# Editing a nanobody against urease subunit gamma

An arginine stood on a loop of the target, urease subunit gamma, placing a positive charge beside helices that mixed hydrophobic and polar side chains. A nanobody was modelled against this site and edited in rounds. All structures and effects on binding were computed, not measured.

Target sequence: MIYIKITVKGEPDTSPFTKIHQYSTKTDEEIFINSAIMIKDRLNRNLKININEAITIYSEFIVSELRKGRPIEQIQKNAACILRPEQVMIGVPETLRTISFEVTLDDESMNLIVLNTPIQISDYILKST

Starting nanobody: QGQLVESGGGLVQPGGSLRLSCADAGDIDNILIMAWYRQAPGKERELVARITRYNPTDYADFVKGRFTISRDNAKSTLYLQMNSLKPEDTAMYYCARLDTDSDGQDYWGQGTRVTVSA

A model of the two together, with the target as the first chain:
Amino acid sequence: MIYIKITVKGEPDTSPFTKIHQYSTKTDEEIFINSAIMIKDRLNRNLKININEAITIYSEFIVSELRKGRPIEQIQKNAACILRPEQVMIGVPETLRTISFEVTLDDESMNLIVLNTPIQISDYILKST
Amino acid sequence: QGQLVESGGGLVQPGGSLRLSCADAGDIDNILIMAWYRQAPGKERELVARITRYNPTDYADFVKGRFTISRDNAKSTLYLQMNSLKPEDTAMYYCARLDTDSDGQDYWGQGTRVTVSA
């Protein structure tokens, strides 16, 4: 069972919006995962994705990392490395300025993941030597 | 933890080609970034090319279309195809990886030497 409440806040003069996704059965979870696979295929072919597709990519990343036991702070840091501005439609980075994910997996406690400006160009790789 | 192992370096004449490989037995599904760096004698280590999770690539300006980074996820192998090699490309070439489970630590190989001599 996967429950995700997503709150999106864009530029200061835009209204925030909320989406709720609930995947109660294994079949529901497979549909979610398959949707993410299709979007990953578009990204791997250098096609741009829309706002809903970007939210799906982050949602699947967060669920996958939570199931691996990754600490929330590390999930938030890693999320800055998965989508770049050239991979999304015009306006998507500005619309997804702050995304809050309230994620409940099975009977576990709710996890709050907050991404700030996650669609960016990161030079992250150089923790050297 | 997997060990990055570079291969494919060697001695080549100017204008020649080499293909570097970086093998890793680690879980490719956990990789955020993979990259090639180089270090020439007396110089600092510098980025050559990188590939991120969903295929975006970046190249250093000195590459100028001569090198191509690629990844084979099924073989857990990173490649650098190096064409039109110049003497200034002479360096030790290193593979580097950032994983989701590394807590911000990069993994580095021991390097493979490329020598481009007239």
């Amino acid at each position: 069972m996967i429950y995700i409440k997503i709150t999106v806040k864009g530029e200061p003069d835009t209204s925030p919006f909320t989406k709720i996704h609930q995947y109660s059965t294994k079949t529901d979870e497979e549909i979610f995962i398959n949707s993410a696979i299709m979007i990953k295929d578009r990204l791997n072919r250098n096609l741009k994705i829309n706002i809903n597709e970007a939210i799906t990519i982050y949602s699947e990343f967060i669920v996958s990392e939570l199931r691996k036991g990754r600490p929330i702070e590390q999930i938030q840091k890693n999320a800055a490395c998965i989508l770049r501005p050239e991979q999304v439609m015009i306006g998507v980075p500005e619309t997804l300025r702050t995304i809050s994910f309230e994620v409940t997996l099975d009977d576990e406690s709710m996890n709050l993941i907050v991404l700030n400006t996650p669609i960016q160009i990161s030079d992250y790789i150089l923790k050297s030597t | 933890q997997g060990q990055l192992v570079e291969s494919g370096g060697g001695l080549v004449q100017p204008g020649g080609s080499l293909r570097l490989s970086c093998a890793d037995a680690g879980d490719i599904d956990n990789i955020l970034i993979m990259a090639w760096y180089r270090q020439a004698p007396g110089k600092e280590r510098e980025l050559v090319a990188r590939i991120t999770r969903y295929n975006p690539t970046d190249y250093a300006d000195f590459v100028k279309g001569r090198f191509t980074i690629s990844r084979d996820n099924a073989k857990s192998t990173l490649y650098l195809q190096m064409n039109s090699l110049k003497p200034e490309d002479t360096a030790m070439y290193y593979c580097a990886r950032l994983d989701t489970d590394s807590d911000g630590q990069d993994y580095w190989g021991q390097g493979t030497r490329v020598t481009v001599s007239a």

Numbering runs sequentially along each chain and follows no antibody scheme.

## Round 1: R53E

R53E was strongly disfavored by the calculation. In the nanobody's CDR2 loop, R53 had lain against target F61 and I82, and the variant could not be placed reliably. Glutamate, shorter and oppositely charged, probably covered these hydrophobic residues poorly.

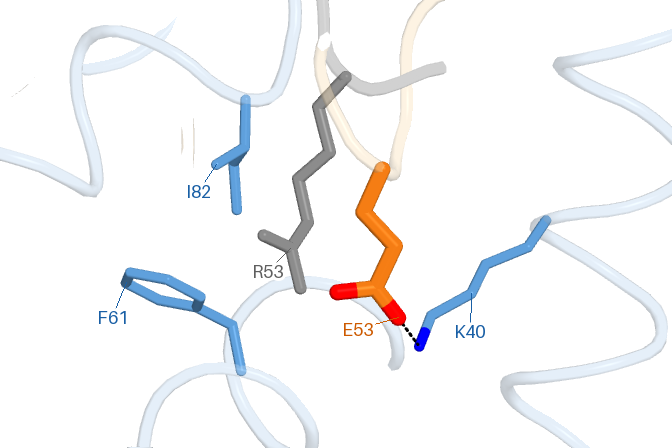
R53E near target K40, F61 and I82, with the old side chain gray, the new one orange and target residues blue. These views use one predicted model apiece and draw its polar contacts as dashes; the text goes by what most predictions agree on, which may be fewer bonds.

## Round 2: T100S

Predicted affinity fell sharply with T100S in CDR3. Threonine had packed against target F61 and E65 and hydrogen-bonded to R70, while its backbone bonded to R70, Q74 and N78. Serine gave no dependable pose despite keeping a hydroxyl, suggesting that threonine's methyl group mattered.

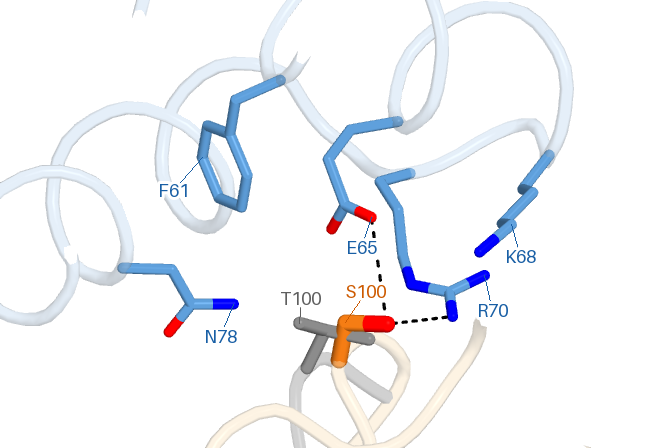
T100S with target F61, E65, R70 and N78.

## Round 3: T100S and D106A

Together, T100S and D106A were predicted to weaken binding. D106, also in CDR3, had rested on target I125 and K127. Alanine may have softened the penalty of T100S, but the pose was too uncertain to show how.

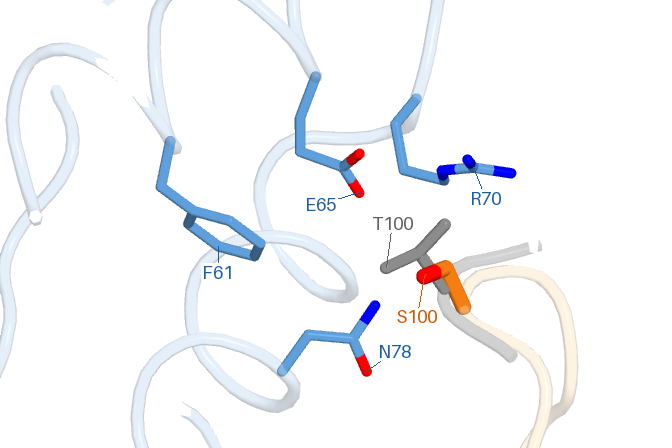
T100S beside target F61, E65 and N78.

## Round 4: D58S

D58S left predicted affinity about the same and was not kept. The salt bridge from this CDR2 position to target R84 disappeared, as did a hydrogen bond from nanobody N30 to target K68. New packing of nanobody I33 and D106 on target C81 and L126, respectively, may have compensated.

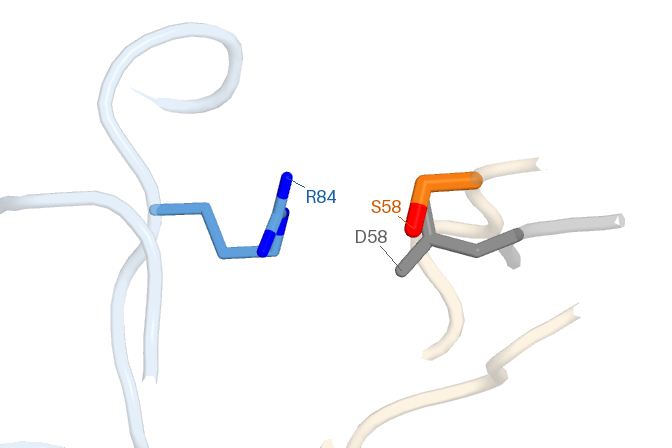
D58S and target R84.

## Round 5: P56F and T100L

The pair P56F and T100L was predicted to bind better, giving a new best design so far. In CDR2, F56 kept proline's contacts with target R84 and Q87 and also reached E86. L100 gave up target E65 and R70 but packed against F61 and N78, retaining backbone bonds to Q74 and N78.

The backbone of nanobody Y54 gained a hydrogen bond to target Q87, while contacts elsewhere with target K68, S122 and I125 were lost. Larger nonpolar side chains plausibly buried more surface, though neither edit could be credited alone.

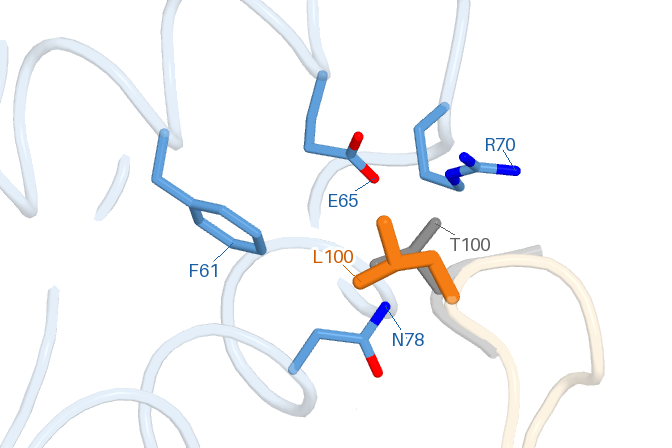
T100L among target F61, E65, R70 and N78.

## Round 6: Y54Q

Y54Q was expected to reduce affinity greatly. The CDR2 tyrosine had nestled among target K40, L43, I57 and I82, whereas glutamine yielded no trustworthy pose. A flexible amide was probably a poor substitute for a ring in this largely hydrophobic patch.

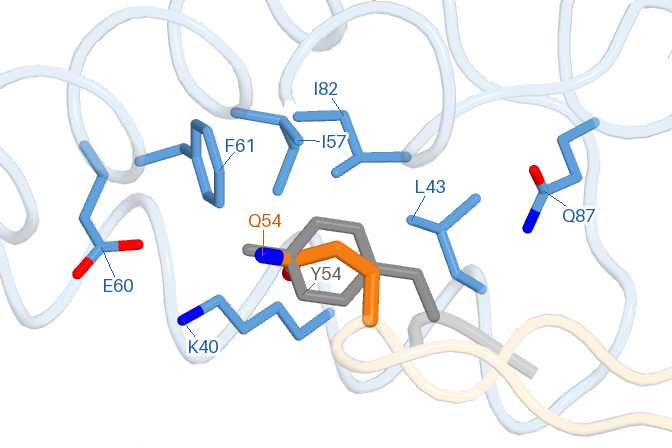
Y54Q with target K40, L43, I57 and I82.

## Round 7: N30S and Y54F

The calculation heavily disfavored N30S with Y54F. N30, in CDR1, had only grazed target R70, making the closely packed Y54 the likelier source of the loss. With paired edits and an unsettled pose, this round could not confirm that.

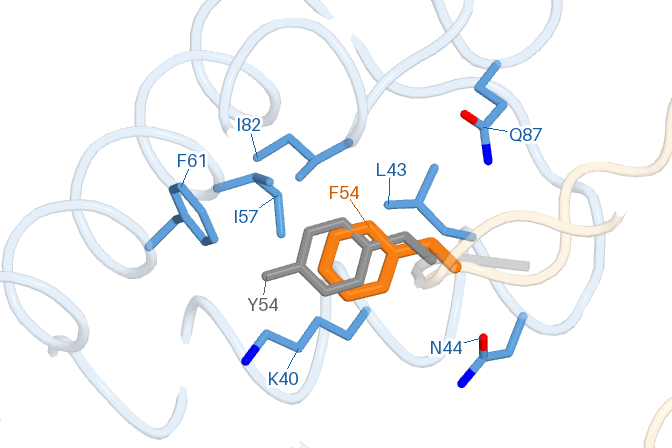
Y54F near target L43, I57, I82 and Q87.

## Round 8: N55K and L100Q

With N55K and L100Q, the nanobody was predicted to bind far worse, and its placement became unreliable. In CDR2, N55 had packed against target N44 and hydrogen-bonded to its backbone. Lysine may have broken that fit, or glutamine may have suited target F61 less than leucine did.

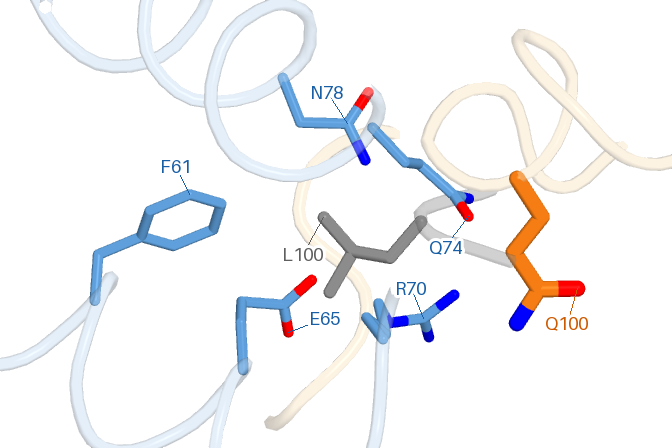
L100Q beside target F61, Q74 and N78.

## Round 9: Y54W and G104N

Predicted affinity dropped steeply after Y54W and G104N, and no convincing pose emerged. Tryptophan might have been too bulky for the tyrosine's space. CDR3's G104 had merely brushed target K77, but losing glycine's flexibility could also have contributed.

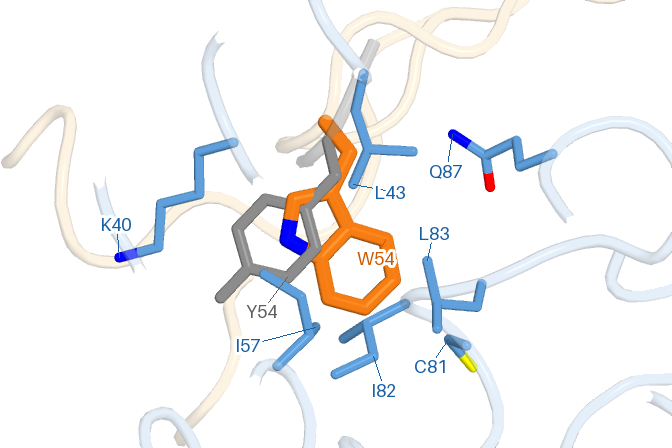
Y54W laid onto the earlier pose, with target K40, L43, I57 and I82.

## Round 10: Y54R

Y54R was predicted to weaken binding severely, leaving the pose in doubt. Arginine would have brought positive charge near target K40 and probably could not reproduce the ring's packing against L43, I57 and I82.

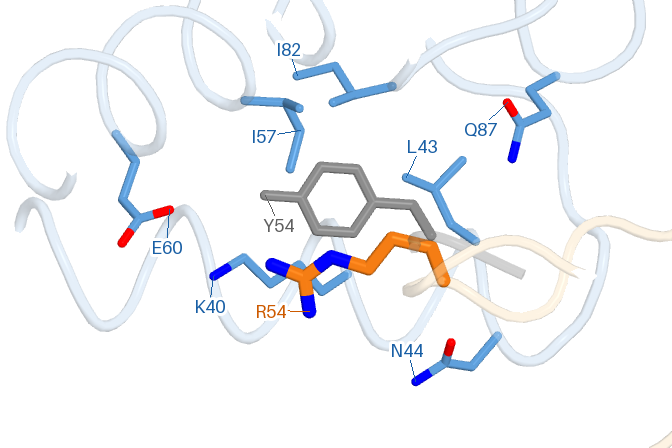
Y54R overlaid on the earlier pose, near target K40, L43 and I57.

## Round 11: F56E and L100E

F56E with L100E was strongly disfavored, and no reliable complex was modelled. Carboxylates replaced the nonpolar groups that had covered target E86 and F61, respectively. Repulsion from E86 and the cost of burying charge against F61 were both plausible causes.

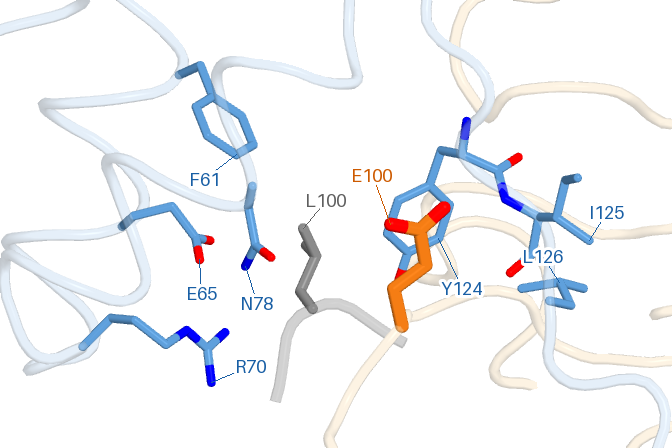
L100E laid onto the earlier pose, with target F61, E65, R70 and N78.

## Round 12: Y54F and L100F

Combining Y54F and L100F was expected to reduce affinity substantially. One edit removed a hydroxyl, and the other put a rigid ring where leucine had fitted against target F61 and N78. The pose was uncertain, and their effects could not be separated.

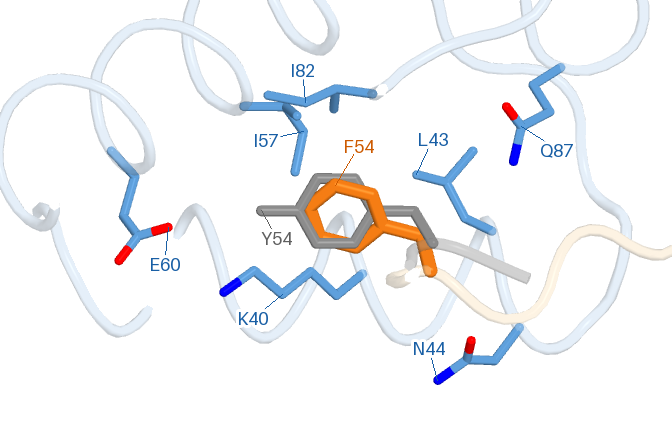
Y54F among target K40, L43, I57 and I82.

## Round 13: Y54D

Y54D brought a large decrease in predicted affinity, with no credible placement. Short, charged aspartate was probably unable to span target L43, I57 and I82, and nearby K40 apparently offered too little compensation.

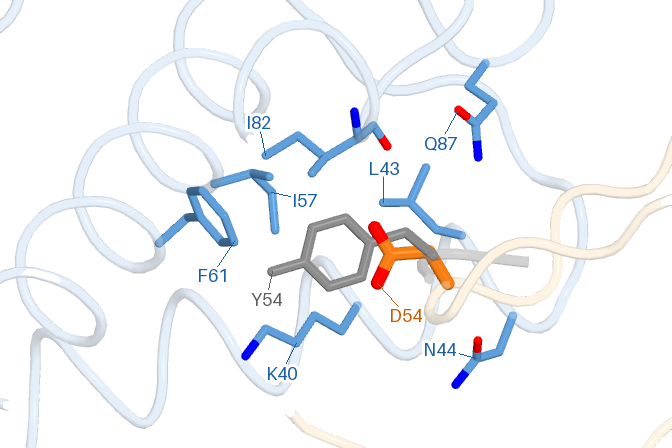
Y54D superimposed on the earlier pose, beside target K40, L43, I57 and I82.

## Round 14: N30T and G104I

N30T plus G104I was predicted to bind worse. T30 lost asparagine's faint contact with target R70, and I104, like glycine, only skimmed target K77. These marginal contacts did not explain the decline.

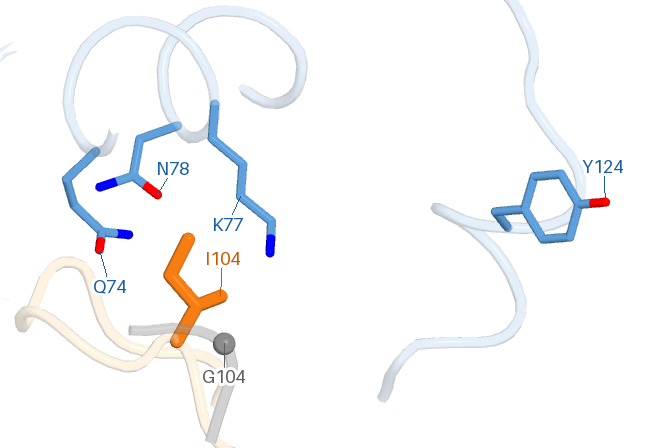
G104I near target Q74, K77 and N78.

## Round 15: R50E

R50E was expected to enhance affinity and joined P56F and T100L in the best design so far. In CDR2, R50 had hydrogen-bonded to the backbone of target Y124 but sat close to the positive R84. Glutamate touched both only lightly, so the gain probably reflected relief of repulsion.

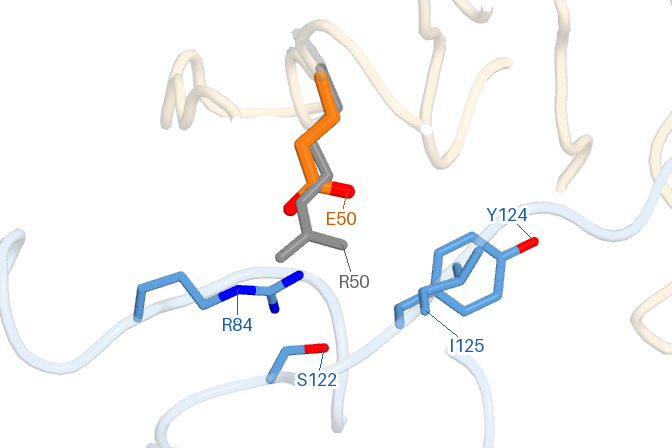
R50E with target R84, S122, Y124 and I125.

## Round 16: Y54F

On its own, Y54F was predicted to bind far worse. Phenylalanine kept the packing against target K40, L43, I57 and I82 and the backbone bond to Q87, although nanobody R45 lost contact with target S128. The tyrosine hydroxyl therefore seemed to matter, for reasons the contacts did not reveal.

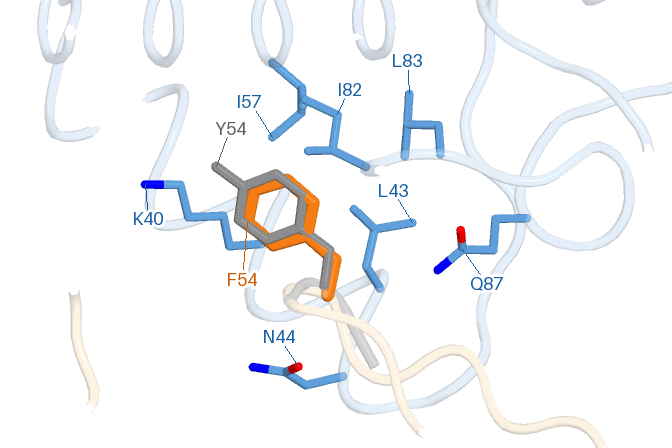
Y54F beside target K40, L43, I57, I82 and Q87.

## Round 17: F56T and D106V

Predicted affinity decreased with F56T and D106V, and the pose shifted. T56 traded target R84 and E86 for L43, while V106 traded target L126 and K127 for I125. Nanobody E50 gained a salt bridge to target R84, but Y54 lost its contacts with target L43 and Q87. The disruption may have outweighed the new charge pair.

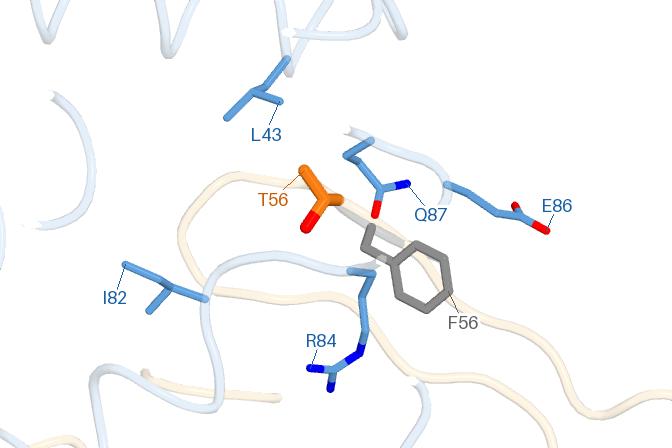
F56T with target L43, R84, E86 and Q87.

## Round 18: D58S and D106L

D58S with D106L was predicted to strengthen binding, and both were kept. D58 by then had no stable partner, whereas D106 had contacted target L126 and the backbone of K127. Neither replacement made a lasting contact.

Instead, nanobody I33 and E50 gained packing against target I125, and framework L47 against target L126, while contacts with target Y124 and S128 were lost. The benefit was perhaps indirect and could not be assigned to either edit.

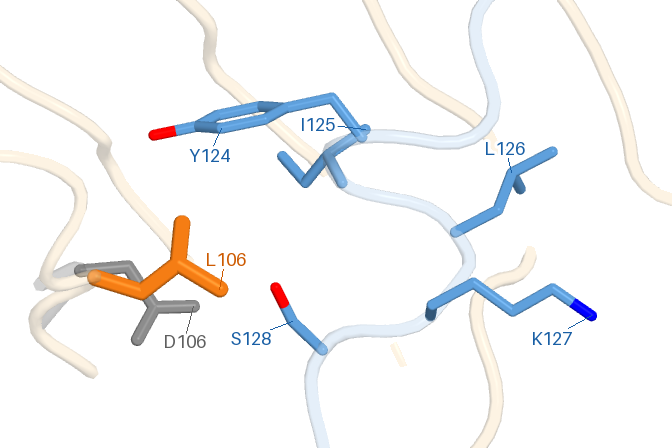
D106L near target I125, L126 and K127.

## The resulting design

The best design overall came from round 18 and carried R50E, P56F, D58S, T100L and D106L. It was predicted to bind far better than the starting nanobody, with a confidently modelled interface.

Final nanobody: QGQLVESGGGLVQPGGSLRLSCADAGDIDNILIMAWYRQAPGKERELVAEITRYNFTSYADFVKGRFTISRDNAKSTLYLQMNSLKPEDTAMYYCARLDLDSDGQLYWGQGTRVTVSA

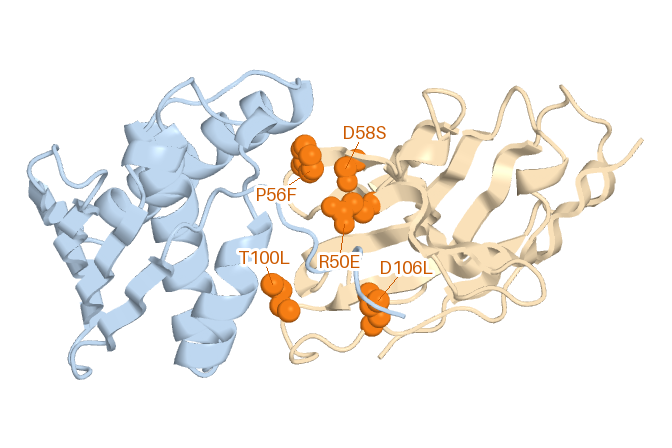
The final complex, with the target pale blue, the nanobody pale orange and side chains that differ from the start as orange spheres.

## What this target wants from a binder

The predictions most consistently favored tyrosine at nanobody position 54, set among target K40, L43, I57 and I82. Even phenylalanine could not replace it. As a pair, they favored an aromatic F56 over target R84, E86 and Q87 and an aliphatic L100 against target F61 and N78. At position 50, near target R84, glutamate was preferred to arginine.

Supporting contacts joined nanobody N55 to target N44, L32 to target N78 and C81, and D103 to target K77 through a salt bridge. Nonpolar I33 and L47 met target I125 and L126. None of these nanobody positions was tested alone.

The calculations argued against like charge near target R84, glutamate at nanobody position 53 and serine at 100. Paired edits that put polar residues at 56, or glutamine, glutamate or phenylalanine at 100, were also disfavored. Overall, the predictions appeared to reward well-fitted packing more than a salt bridge to target R84.